# Substitutions in a minibinder for a fungal serine hydrolase domain

The target is a serine hydrolase domain-containing protein from Aspergillaceae.

Target sequence: MLPEMRPAIICLHGHGSNGAIFQYQSRKIIQVLGTRFRFLFVNSPITTPQPGVGVQPYFAEIKPYRRWHQDANTIGLFDVTPEDIDRERRLVRDNLADVIERERQNGPGVVGVMAFSQGTRVATALCLDPELGVDIKFAIMICGICPSLPLTAEPLSGTLDILSVHVQGSTDPWSSKGTRLSKEYFNQKLVSVVRFKGGHEIPAKSQDVDNIAGKIMVEYDCDSVPTAPAMISV

Starting binder sequence: SKMSPAVYKLAMEAIAEAKKAAGADEDPADEPMQQAMVEAENHDPGGSLDDLRAKLQKKVDEFIARLAKYRARQ

This is the structural model for those sequences.
Amino acid sequence: MLPEMRPAIICLHGHGSNGAIFQYQSRKIIQVLGTRFRFLFVNSPITTPQPGVGVQPYFAEIKPYRRWHQDANTIGLFDVTPEDIDRERRLVRDNLADVIERERQNGPGVVGVMAFSQGTRVATALCLDPELGVDIKFAIMICGICPSLPLTAEPLSGTLDILSVHVQGSTDPWSSKGTRLSKEYFNQKLVSVVRFKGGHEIPAKSQDVDNIAGKIMVEYDCDSVPTAPAMISV
Amino acid sequence: SKMSPAVYKLAMEAIAEAKKAAGADEDPADEPMQQAMVEAENHDPGGSLDDLRAKLQKKVDEFIARLAKYRARQ
């Protein structure tokens, strides 16, 4: 089985981070799930001067840092114009649309999303998008936060009937938002929660990684044609 | 590599204060919580805990002041 024929997981970094940083932070998850999926680490089109949580000191030199939206546009503390909000929203959606459509034309497409922190606000909106999210079958929401923000001028509506794995650190000060994310946007019958000893970060211990990956492989692969390991072992 | 328990505790105290000021709508606290965590991550392991506490308190005080101005305009 050629790697380029594997379905893809689109990966959305946190605030003040980027795709390269998130790829390194996720390396253990990639090692386990990479046998079945390709990982597409997408950079937000919007740069920001401030590093995010978990970036310094080890990733401080991996620039530019990027963000999906301004934090202020969720709380109204800054003079951010409606035009600026709309422009950034369109940039983000167009960027994600380019990736989604390219994968649809060149292979089995994007079937999953993995996101960290601010990236989970975007991931939820992507899954709910009636054009871009229709083929997404599962979500991995690491240290999730809410509310999610729409990718268009239209408010988000509906509940996702897809497998979702919500990864929560035991000392994460945003953990109540992660719980709220799972309850507000996802069908509770399809929600799995994986807790790990840690804060607002991507877990890397093998037990935690196996718990996350195992949920995906068991539920996604039950309808898939097995890889031909019997053909290889003969 | 990981921040010390004492540094982490100071960050959590600042975060708790920001959450309390924001009240039931926790979204206003996201920015000062992020700033507090980043400040703690940047703190030199041998550096003064009193200096870190002062930096964290300044960020929280600035947030509270901005929040009060916003609420007065509504």

Every structure and binding outcome here comes from computation, not from experiment.

## Helix 2 and its neighbors

Trial 1. What does P28A+M33E+R66K do to the starting binder, the first incumbent?

Result: Predicted affinity falls sharply, and no reliable complex emerges. Binder M33, in helix 2, rests against target P173 and W174, whereas P28 and R66 make little or no contact. A charge on those nonpolar rings is a plausible culprit, though the substitutions are not tested separately.

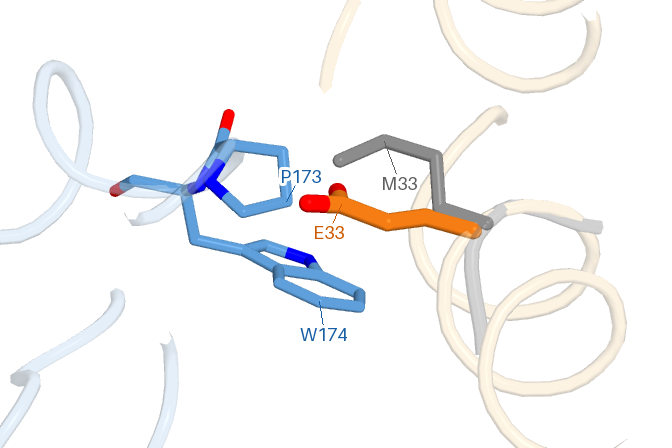
M33E near target P173 and W174, with the variant laid onto the earlier pose (old side chain gray, new orange, target residues blue). Dashes in these pictures mark polar contacts in a single prediction; the text goes by what most predictions agree on, which may be fewer bonds.

Trial 2. How does Y8K+D27K+E41D fare?

Result: The calculation strongly disfavors it and cannot place the binder with confidence. In the incumbent, Y8 and E41 hydrogen-bond to the backbone of target T171 and G54, respectively, while D27 forms salt bridges with target K177 and R180. Lysine at 27 would likely turn that attraction into repulsion.

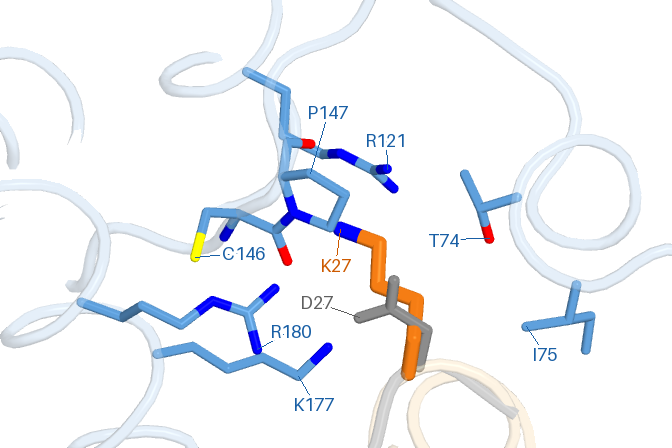
D27K near target R121, K177 and R180, with the variant laid onto the earlier pose.

Trial 3. What follows from A18L+E26D+P32V?

Result: The modelled interaction gets stronger, and this variant becomes the incumbent. Binder position 26 trades a hydrogen bond to target S176 for a salt bridge with K177. V32 grazes target F78, and replacing proline may steady helix 2. Position 18 makes no lasting contact either way. The gain comes even though binder E31 leaves target F78 and M33 leaves P173.

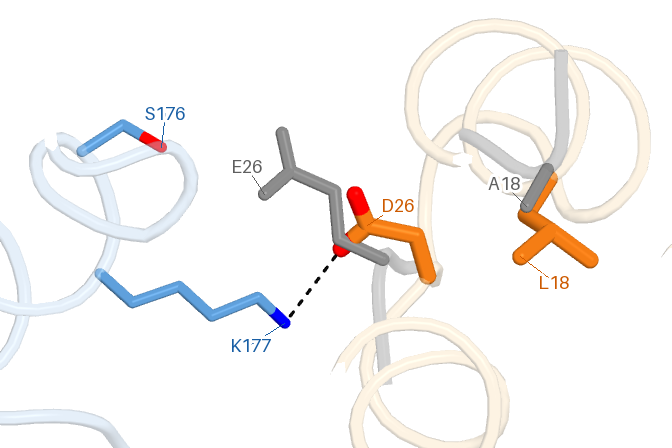
E26D and A18L, shown with target S176 and K177.

## The target's G52–Q56 loop

Trial 4. How does Q35R+V38L+E41I compare?

Result: It ranks far worse, with no dependable pose. Binder V38 normally sits against target G52 and V53, and E41 lies on V53 while bonding to the G54 backbone. Isoleucine cannot make that hydrogen bond, and leucine may fit the loop poorly. Q35 has no regular target partner to lose.

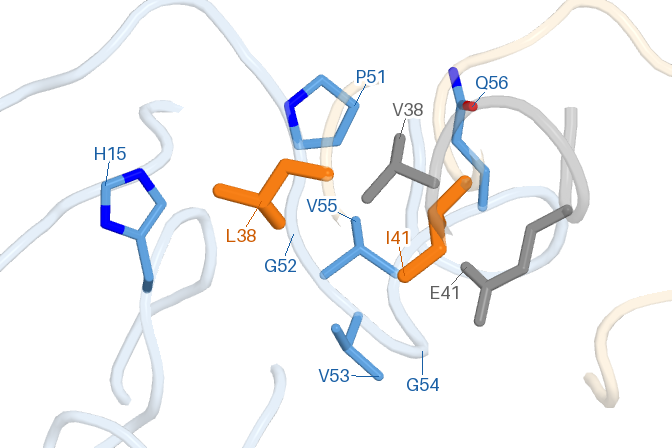
V38L and E41I beside the target loop from P51 to Q56.

Trial 5. What is the effect of P28L+V38I+R73A?

Result: Predicted affinity is essentially unchanged, so the incumbent stays. Binder I38 covers target G52 and V53 as valine does, suggesting that either beta-branched side chain fits. L28 settles against target L77, while A73 gives up a faint contact with G76.

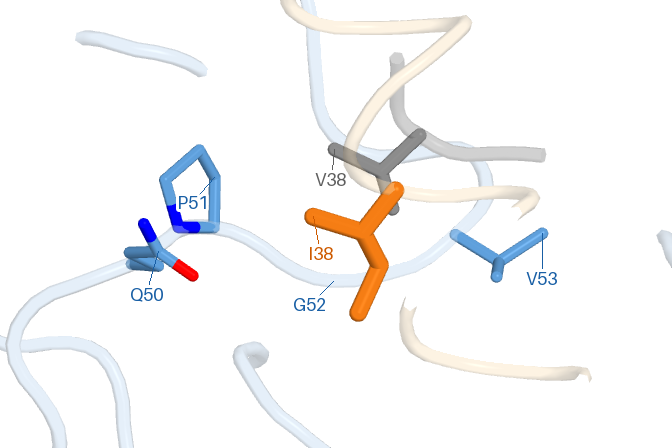
V38I beside target G52 and V53.

## Helix 3 and the target's charged patch

Trial 6. Where does Y8L+R66Y rank?

Result: Far below the incumbent. Binder L8 loses the hydrogen bond to target T171. In helix 3, R66 lies on target L77 and F78 and bonds to the L77 backbone, whereas Y66 bonds to the N73 backbone and covers G76 and L77. Binder Y70 loses its hold on those same residues, so the new ring may displace an existing contact. Binder Q34 also leaves target V53 and gains a hydrogen bond to H15.

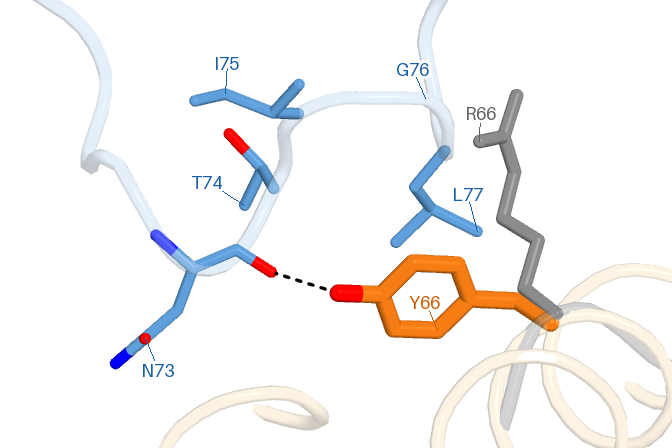
R66Y near target N73, G76 and L77, with the old binder laid onto the new pose.

Trial 7. What happens with D27A+Q35N+R66H?

Result: The predicted effect is strongly negative, and the binding mode is unresolved. Alanine removes the carboxylate with which binder D27, nestled against target P147, pairs with K177 and R180. Histidine probably cannot reproduce the reach of R66 to target L77 and F78. Either loss could matter.

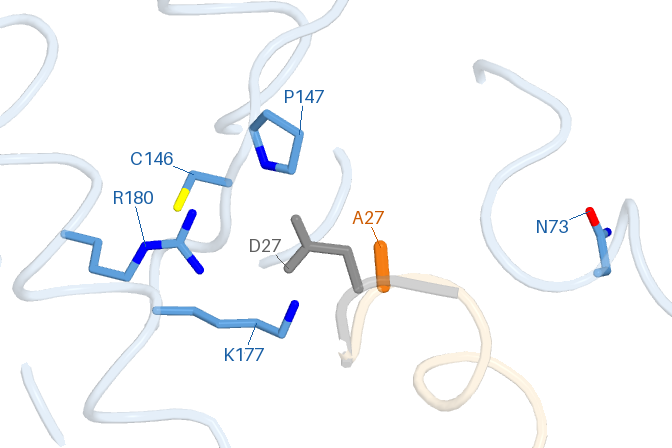
D27A near target P147, K177 and R180.

Trial 8. How does the calculation judge D26E+F63Y+Y70I?

Result: It is disfavored. Restoring glutamate at binder position 26 loses the salt bridge to target K177, consistent with the shorter acid fitting better. Position 63 moves from target F78 to L77, while I70 keeps the contacts with G76 and L77. Binder D30 gains a salt bridge to target R121, but Q34 and M37 leave V53, and D27 leaves P147.

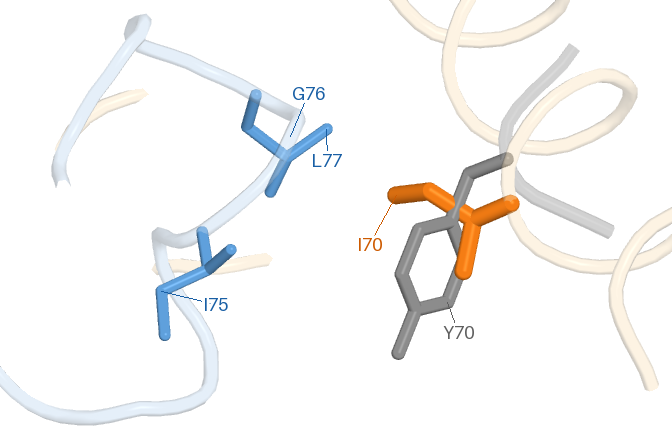
Y70I beside target G76 and L77.

Trial 9. What comes of K19L+D30P+E31Q?

Result: The variant ranks much worse and yields no trustworthy complex. Leucine cannot replace the hydrogen bond from binder K19 to the target P173 backbone. Proline removes the D30 salt bridge to target K177 and may distort helix 2. Binder E31 only brushes target H15, making it a less obvious cause.

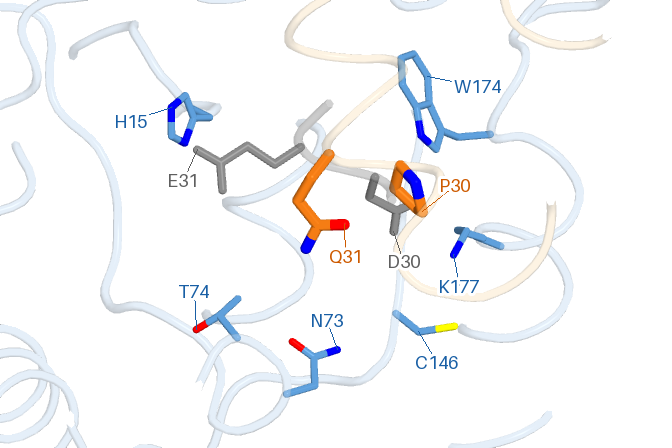
D30P and E31Q near target H15, W174 and K177, with the variant laid onto the earlier pose.

## The rim and center of the interface

Trial 10. What does M3L+N42A do?

Result: Predicted affinity rises, and both substitutions pass into a new incumbent. Binder position 3, in the N-terminal loop, has no persistent target contact, and position 42 skims target Q56 before and after. The contacts do not explain the gain, although alanine may help by favoring a helix.

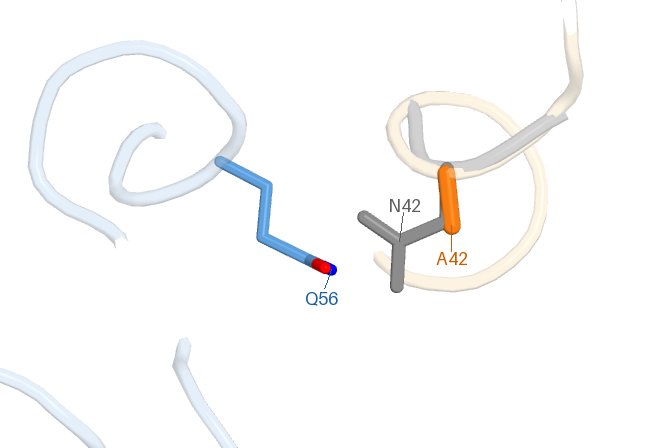
N42A beside target Q56.

Trial 11. How does D27Y+V38N+A42H perform?

Result: The modelled interaction gets much weaker. Binder Y27 merely grazes target L77, abandoning P147, K177 and R180. Polar N38 keeps only glancing contacts with the target's G52 loop, and binder E41 stops resting on V53. H42 gains a hydrogen bond to the target Q56 backbone, apparently too little to compensate.

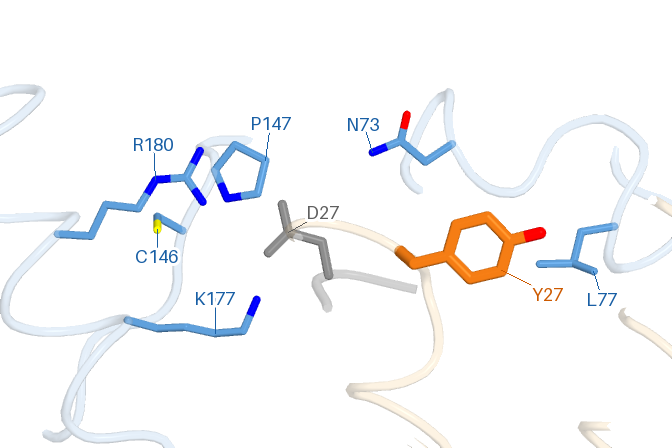
D27Y with target L77, P147, K177 and R180.

Trial 12. What is predicted for Y8H+M33K+R73Q?

Result: A large fall in affinity, along with a shifted pose. Binder H8 and Q73 lose the hydrogen bonds to the backbone of target T171 and G76, respectively. K33 still touches target W174, but as with glutamate in trial 1, a charge may suit this site less well than methionine.

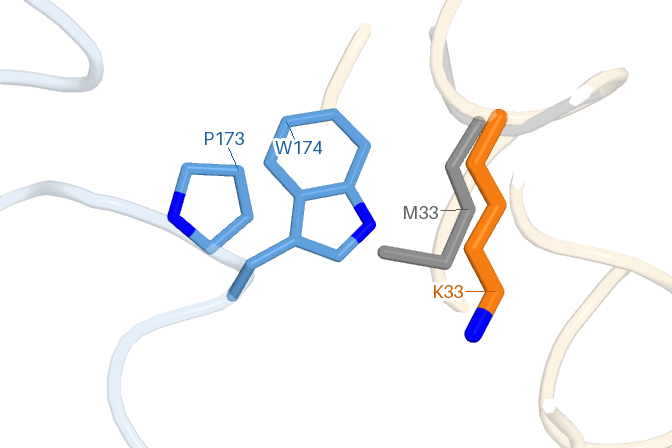
M33K beside target P173 and W174.

Trial 13. Where does D26Y+V38Y+R66L stand?

Result: It is heavily disfavored by the calculation, which settles on no convincing pose. Tyrosine at binder position 26 cannot form the salt bridge to target K177, and at 38 it may be too bulky for G52 and V53. L66 replaces an arginine that lies on target F78. The blame cannot be divided.

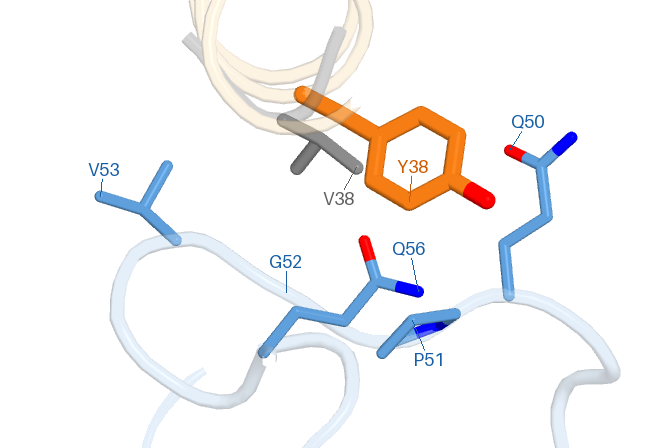
V38Y near target G52, V53 and Q56.

## Helices 1 and 2 along the target's T171–R180 stretch

Trial 14. What results from Y8F+D27E+M37N?

Result: The predicted effect is large and negative, with the binder's placement uncertain. F8 lacks the hydroxyl that bonds to target T171, and N37 puts a short polar group where methionine covers target V53. E27 keeps its charge, but the extra length may spoil the fit among target P147, K177 and R180.

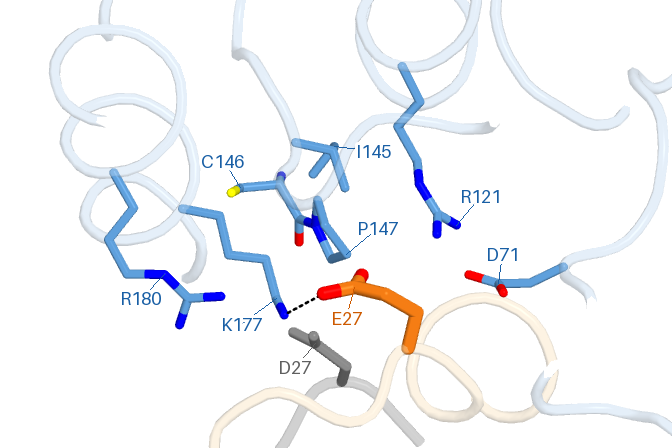
D27E near target P147, K177 and R180.

Trial 15. How does Y8R+P28A+A29I compare?

Result: It ranks better and replaces the incumbent. Binder R8 only brushes target T171, so the tyrosine's hydrogen bond appears dispensable. A28 lightly touches target N73, L77 and F78, and I29 grazes K177. New hydrogen bonds run from the backbone of binder S1 to target E201 and from that of D26 to K177, while M33 regains target P173. Helix 2 may seat better, but no single substitution can take the credit. P28A also appears in trial 1, which points to its companions as the trouble there.

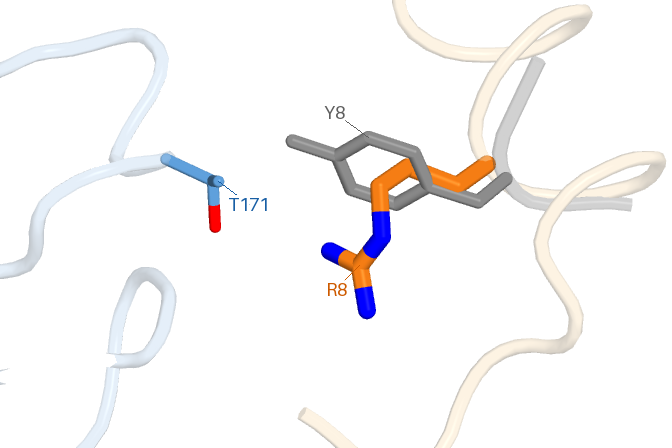
Y8R beside target T171.

## The interface as a whole

The best design carries M3L+Y8R+A18L+E26D+P28A+A29I+P32V+N42A. It ranks far better than the start, and its predicted interface is confident.

Final binder sequence: SKLSPAVRKLAMEAIAELKKAAGADDDAIDEVMQQAMVEAEAHDPGGSLDDLRAKLQKKVDEFIARLAKYRARQ

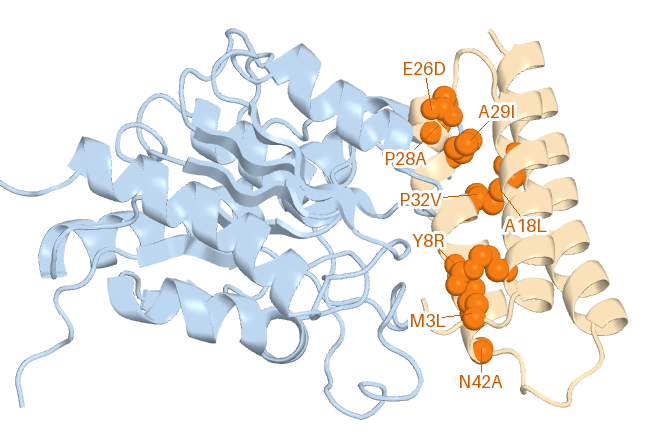
The final complex, with the target pale blue, the binder pale orange and side chains that differ from the start as orange spheres.

Since substitutions always come in groups, preferences at single positions are inferences. The predictions favor short acids at binder positions 26, 27 and 30, facing target K177 and R180. Every variant that replaces D27 ranks far worse, even the one with glutamate.

Around target P173 and W174, the favored design offers nonpolar M12, I15 and M33, with K19 bonding to the backbone. Target V53 and its loop are met by binder Q34, M37, valine or isoleucine at 38, and the hydrogen-bonding E41. The target's G76–F78 loop takes binder V32, F63, R66 and Y70, with R73 at its edge. Each variant lacking R66 also ranks far worse.

The predictions argue against a charge at binder position 33, polar or aromatic residues at 38, and proline at 30. They favor keeping the central contacts while varying peripheral positions such as 8, 28, 29 and 42.